# Minibinder variants against a PTS EIIA type-2 domain-containing protein

Target sequence: MALLDLLEEKIIKVPLESDNKTEVIREMVEVLSTAGKISNPESVIAAVLEREAMGSTGLDKGIAVPHAKTTEVNDLCVALGISNNGVDFDALDGEDSHLFFMIIAPPNQSSQHIQVLSEIAGIAKSSAFCRMLKNSENAKEVLELFLEE

Starting binder, 81 residues: SYAGLPREERERLERRDRARSYVKFLFQVAGLLIDLFGNSDEFYEQIFDAILEYARGAEPEKEDLDRLIAQLRAAIARAKQ

A model of the two together, with the target as the first chain:
Amino acid sequence: MALLDLLEEKIIKVPLESDNKTEVIREMVEVLSTAGKISNPESVIAAVLEREAMGSTGLDKGIAVPHAKTTEVNDLCVALGISNNGVDFDALDGEDSHLFFMIIAPPNQSSQHIQVLSEIAGIAKSSAFCRMLKNSENAKEVLELFLEE
Amino acid sequence: SYAGLPREERERLERRDRARSYVKFLFQVAGLLIDLFGNSDEFYEQIFDAILEYARGAEPEKEDLDRLIAQLRAAIARAKQ
């Protein structure tokens, strides 16, 4: 299952409106809820915040992956959010986070999803692609960038 | 800083440094895979195989790679509890 197979305009939010960790997590779960992927957004928000409290999911290179494993979904759900100015997400390298990949998975998903995270890692390898994503004005531009890759 | 080196050598060392930093990032991503999808030794082996295959090309220092591997194995052990 490739990341591009999961991407569509309605699960991409550009720009993110939130300016702190808790609000970013809420905003991205609401994107998934509005897209019809999640029926109980408050439960999912709580699950993501609980996981985040165990240790930040703000990675190096301006990428964050807020996530949860929960019975609230039947299939893997992904949302993509972009903060052009950056958010303090308590990243492991101490820098602001700009590219947010939210992943909500059911408890019994396994190796078939390795490709999604490997593709997120591949994005981080190209500083030029990351810059193009950070400068995107809307979800359609983001999707077009992924189609060209 | 590599500023005093010939251009070709400077660019090679800069590429190496970026590749090594990327290996560290890959181990961070591996931790997320364990959080979301970890449920079997086969899955954990697939993660290691994918990362180590990439890391070989980056020519990491042995001590740094050993430390990252040990940290990931510890995370797997905790996830199995």

The site on this PTS EIIA type-2 domain-containing protein includes a helical face bearing I114, L117, A121 and K125, a loop running from L59 through V65, and polar R51 and H67. The binder meets it mainly with helix 1, supported by helix 2. All structures and outcomes here are computed, with no lab measurement behind them.

## Step 1: F25D

When F25D is introduced into the starting design, predicted binding declines sharply. F25, on helix 1, rests against target L59, D60, K61, I63, A121 and A124. The variant has no reliable bound model, but a small charged group probably suits this largely nonpolar pocket poorly.

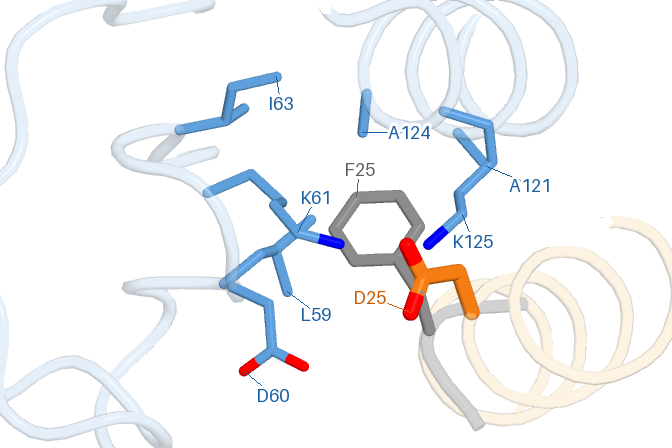
F25D, with the old side chain in gray, the new one in orange and target residues including L59, D60 and I63 in blue. Only one of the repeated predictions is pictured each time, with dashes for its possible hydrogen bonds; the text counts only contacts that most of the models share.

## Step 2: F25S

Predicted binding goes down with F25S, and again the binder cannot be placed with confidence. Serine is neutral, which suggests that losing the phenyl ring is costly even without an added charge. F25 stays.

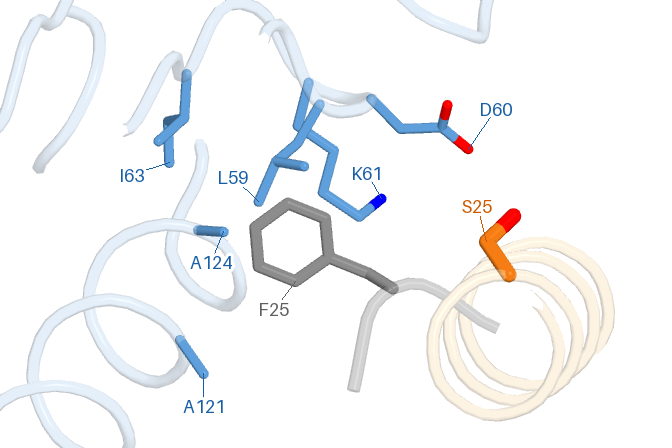
F25S laid onto the earlier pose, near target L59, I63 and A124.

## Step 3: Y22N, Q28E, D35W

Applied to the starting design, Y22N, Q28E and D35W are predicted to strongly disfavor binding. Each replaces a hydrogen-bonding residue of helix 1: Y22 bonds to the target's A121 backbone, Q28 to target D60, and D35 to target H67. No dependable complex emerges, and the loss cannot be assigned to one mutation. None is kept.

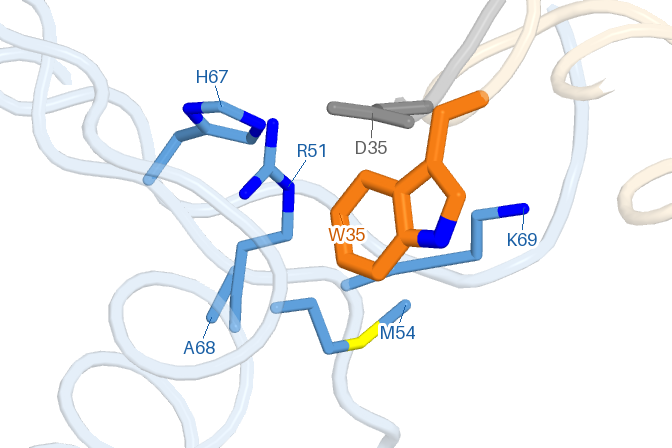
D35W beside target R51, M54, H67 and K69.

## Step 4: L26W

The prediction for L26W is a large impairment. L26, on helix 1, only grazes target A121. The variant's placement is uncertain, though a bulky indole may simply lack room beside the target helix. L26 stays.

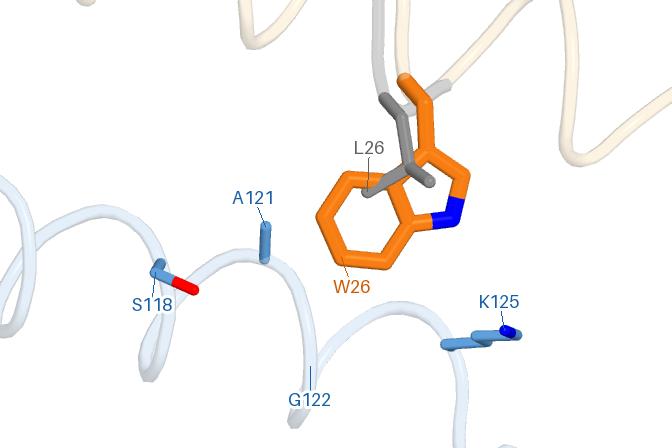
L26W near target S118, A121, G122 and K125.

## Step 5: D35T

With D35T, computed binding comes out far weaker than for the starting design. D35 forms a salt bridge with target R51 and a hydrogen bond with target H67. Neutral, branched threonine may be unable to engage that pair, although there is no trustworthy structure to check. The starting design carries on.

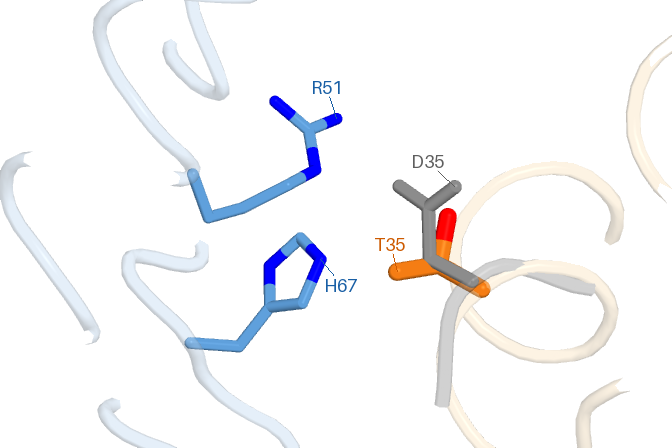
D35T laid onto the earlier pose, with target R51 and H67.

## Step 6: L33M

Once L33M is introduced, predicted binding improves. L33, on helix 1, lies against target I114 and L117, and methionine keeps both while also reaching target S118. Its longer, flexible chain plausibly follows the helical surface better. L33M is carried forward.

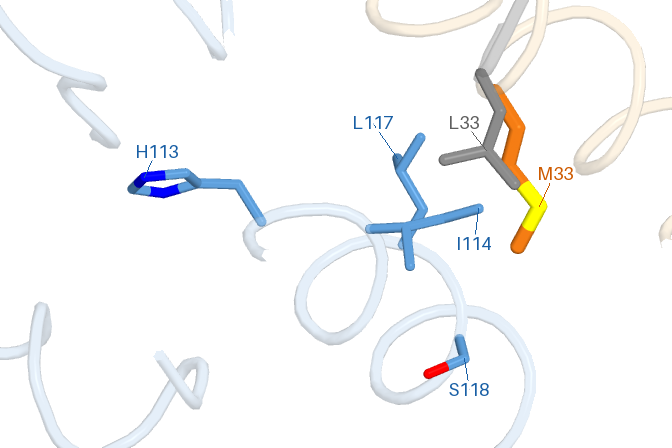
L33M against target I114, L117 and S118.

## Step 7: L32V

What happens with L32V is that modelled binding goes up substantially. Valine keeps leucine's contacts with target V65 and L117 and adds target H67. Binder D35 now also packs against target R51, although binder R78 comes near that same positive charge. The smaller side chain may let helix 1 seat more snugly. L32V joins the best design so far.

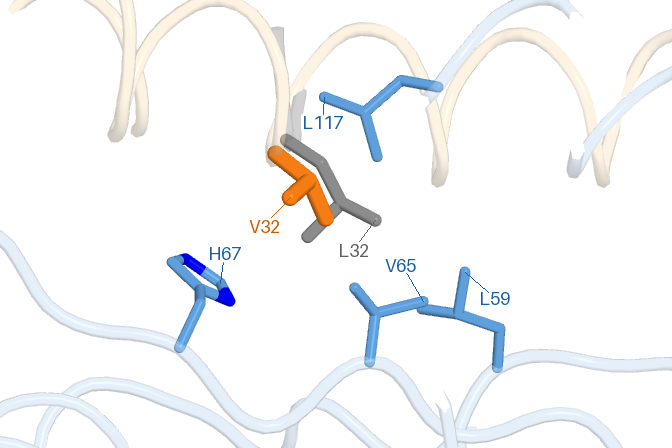
L32V among target V65, H67 and L117.

## Step 8: Q28N

Applied to the best design so far, Q28N heavily disfavors predicted binding. Q28 hydrogen-bonds to both the backbone and side chain of target D60 and touches target L59 and L92. Asparagine keeps only the L59 contact, and binder S21 and F25 lose their hold on target K61. One methylene shorter, the amide apparently cannot anchor this loop. Q28 stays.

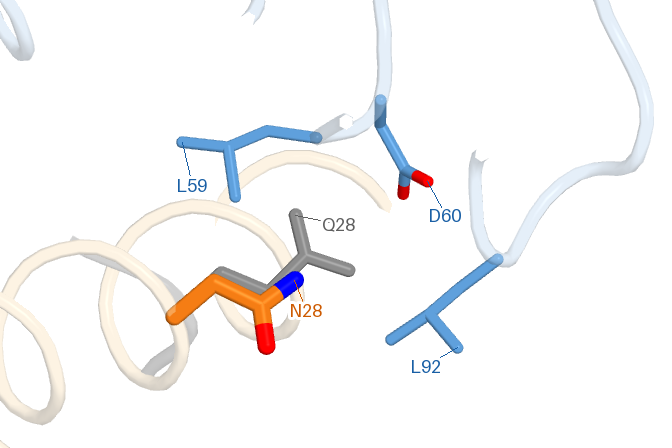
Q28N with target L59, D60 and L92.

## Step 9: V29L, F43T, Y54L

V29L, F43T and Y54L together compute as a probable improvement. L29 touches target L117 and A121, as valine does. On helix 2, T43 largely gives up target I114, while L54 trades a marginal contact with target K125 for packing against target S118 and A121.

Binder I47 now meets target I114, and the binder's G57 backbone bonds to target K125. F25 loses target A121, M33 loses target S118, and R78 is no longer close to target R51. Helix 2 may sit better overall, but no single mutation can be credited. All three are carried forward.

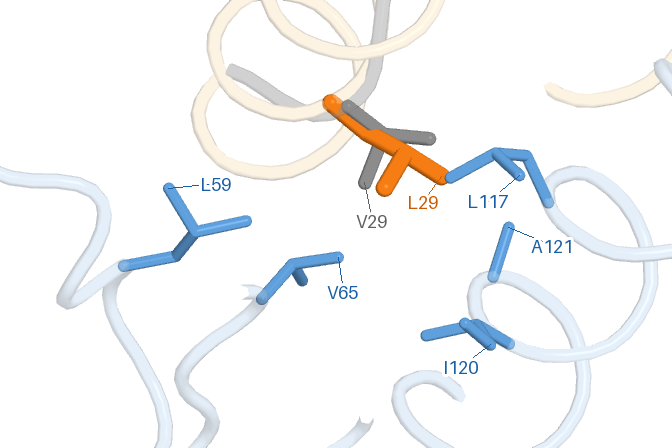
V29L near target L59, L117, I120 and A121.

## Step 10: D35Y

With D35Y, predicted binding comes out about equal to that of the best design so far. The salt bridge to target R51 and hydrogen bond to target H67 disappear. Tyrosine instead lies against both, plus target M54 and K69, and its backbone bonds to K69. Broader packing seems to offset the lost polar bonds. D35 is retained.

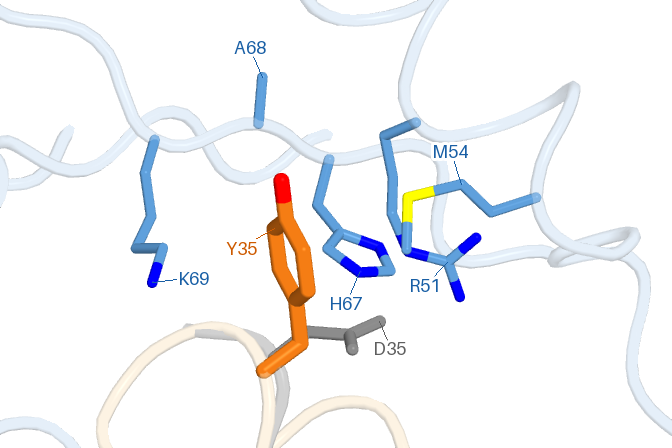
D35Y with target R51, M54, H67 and K69.

## Step 11: Y22L, T43I, G57D

When Y22L, T43I and G57D are introduced, modelled binding holds steady. L22 keeps target K125 but loses target A121, I43 reaches target S111, and D57 lacks glycine's backbone bond to K125. Binder F25 and L29 pick up target I120, so new packing may balance the missing hydrogen bonds. The set is not adopted.

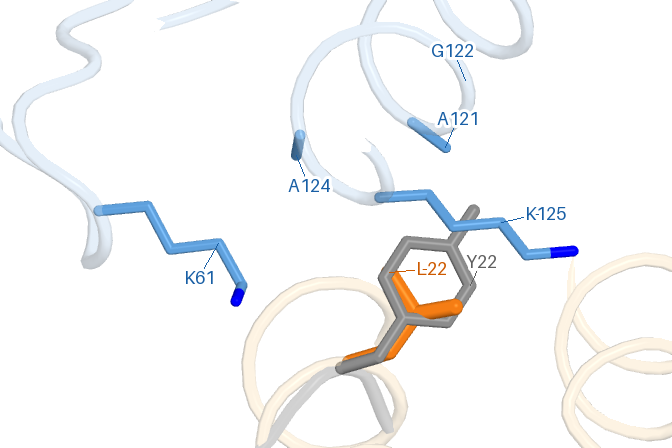
Y22L near target A121, A124 and K125.

## Step 12: D17E, Y22F, D35E

Expected binding stays put with D17E, Y22F and D35E. Binder position 17 has no persistent target contact either way. F22 still leans on target A121 and K125 without the hydroxyl's hydrogen bond, suggesting that bond is dispensable. E35 preserves the links to target R51 and H67. None is carried forward.

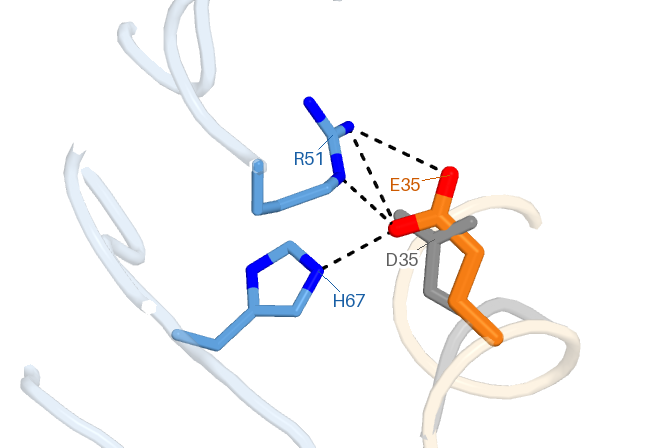
D35E facing target R51 and H67.

## Step 13: V32W

Applied to the best design so far, V32W is predicted to disfavor binding severely. Tryptophan keeps valine's partners, adds target I103 and hydrogen-bonds to target H67 and the V65 backbone, while binder D35 stops packing against H67. The added contacts do not explain the drop. Crowding is a possibility, consistent with valine also outperforming leucine. V32 stays.

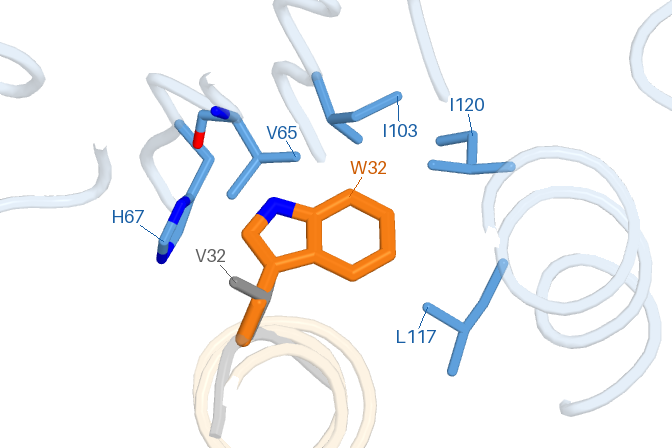
V32W among target V65, H67, I103 and L117.

## Step 14: S21A, K24R, L68F

The prediction for S21A, K24R and L68F is a probable wash. A21 gives up serine's hydrogen bond to target K61, R24 maintains the salt bridge to target D60, and position 68 on helix 3 makes no lasting target contact. This edge of the interface appears tolerant. The mutations are set aside.

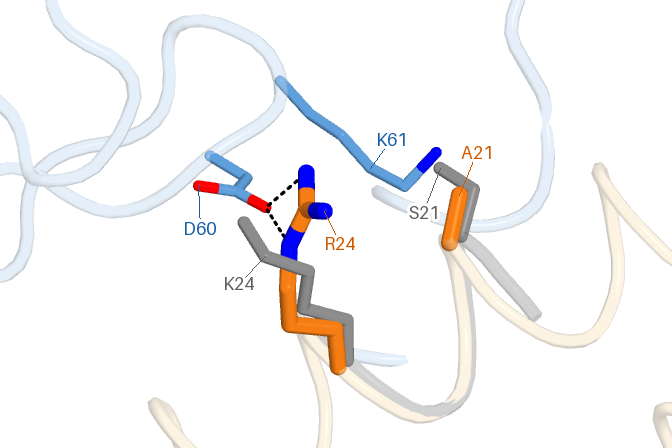
K24R and S21A beside target D60 and K61.

## Step 15: F25H, F37M, L54H

With F25H, F37M and L54H, computed binding comes out much weaker. H25 bonds to the target's D60 backbone but loses target K61. M37, on helix 1, swaps target L76 for Q109 while keeping target H113, I114 and L117. H54 bonds to target S118 and leaves A121. The contacts of binder L29 with target L117 and binder I47 with target I114 also go. Polar rings may be poor substitutes for nonpolar packing, but the effects are not separable. All three are dropped.

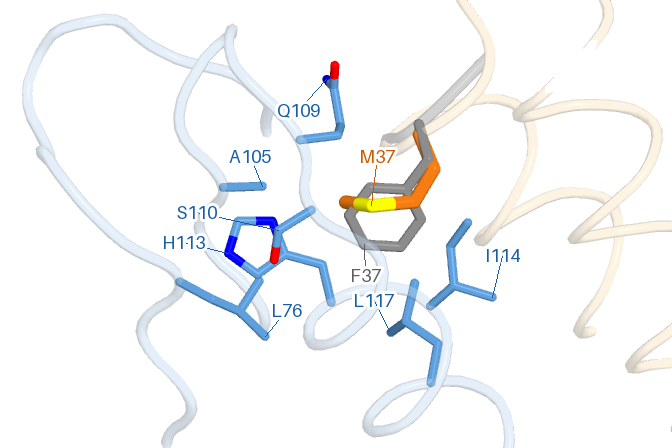
F37M near target L76, Q109, H113 and I114.

## Step 16: T43V

When T43V is introduced, predicted binding is essentially unchanged. Threonine only brushes target I114, and similarly sized valine touches target S111, as isoleucine does in step 11. That contact seems to add little, and T43 stays.

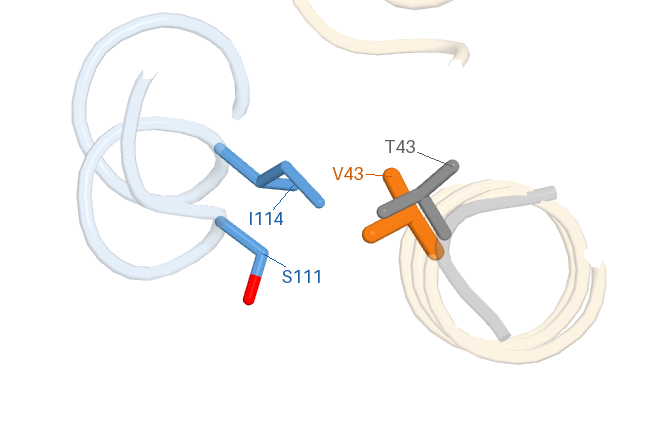
T43V with target S111 and I114.

## Step 17: Y22S, F25Y, L29I

Modelled binding goes down with Y22S, F25Y and L29I. S22 loses target A121 and K125. Y25 keeps the ring's contacts, adds target A121 and bonds to the target's I120 backbone, while I29 adds target L59. On helix 2, L54 loses target A121 and G57 its bond to target K125. A looser grip on those two residues may outweigh the gains, though no mutation is isolated. None is kept.

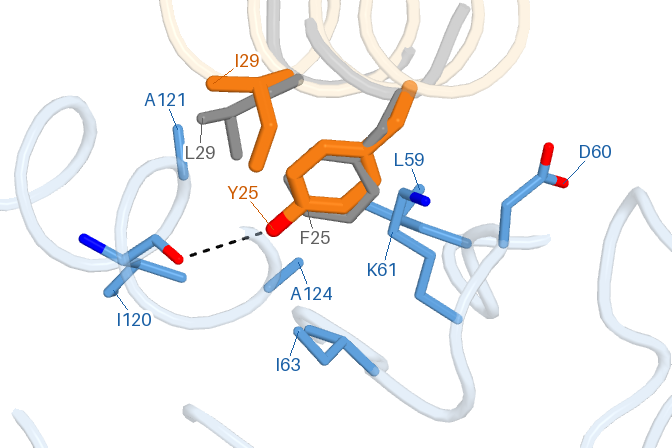
F25Y and L29I among target L59, I63, I120 and A121.

## Step 18: F25D

Applied this time to the best design so far, F25D strongly disfavors predicted binding. Aspartate bonds to the target's D60 backbone but puts its negative charge near that acidic side chain and abandons the rest of the pocket. Binder S21 and Q28 also lose their hydrogen bonds to the loop. Repulsion and lost packing probably both contribute, and F25 stays.

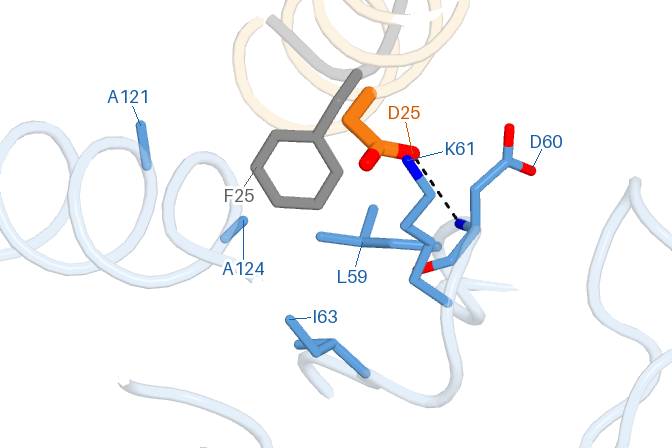
F25D near target L59, D60, K61 and I63.

## Step 19: F25V, D35K, I47L

F25V, D35K and I47L compute as a large impairment, with no credible bound arrangement. Valine may underfill the F25 pocket, lysine may repel target R51, and leucine may alter the contact with target I114. These remain inferences, and the set is dropped.

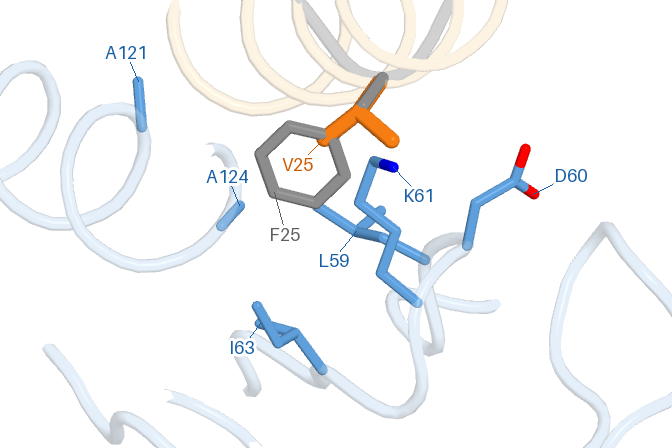
F25V laid onto the earlier pose, near target L59, I63 and A124.

## The final design and what the target favors

The best design overall comes from step 9. It carries V29L, L32V, L33M, F43T and Y54L, and is predicted to bind far better than the start, with a confidently modelled interface.

Final sequence: SYAGLPREERERLERRDRARSYVKFLFQLAGVMIDLFGNSDETYEQIFDAILELARGAEPEKEDLDRLIAQLRAAIARAKQ

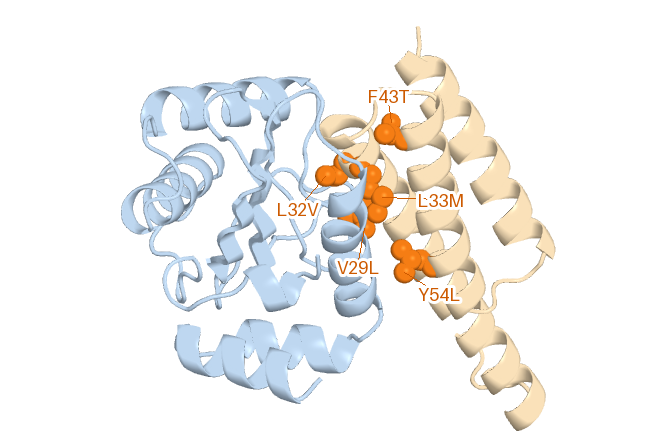
The final complex, with the target in pale blue, the binder in pale orange and side chains that differ from the start as orange spheres.

The predictions favor a nonpolar face on binder helix 1. F25 fills the pocket by target L59, I63 and A124, while L29, M33 and F37 cover the target helix around L117, and L36 meets target H67 and I103. Position 32 does best with small valine, and position 33 prefers methionine to leucine. I47 and L54 extend this face from helix 2.

Polar anchors flank it: Q28 reaches target D60, and position 35 engages target R51 and H67, whether as an acid or a tyrosine. Binder positions 21, 22, 24 and 43 appear to accept modest changes. The predictions argue against small polar or acidic residues at 25, a shortened amide at 28, tryptophan at 26 or 32, and threonine at 35.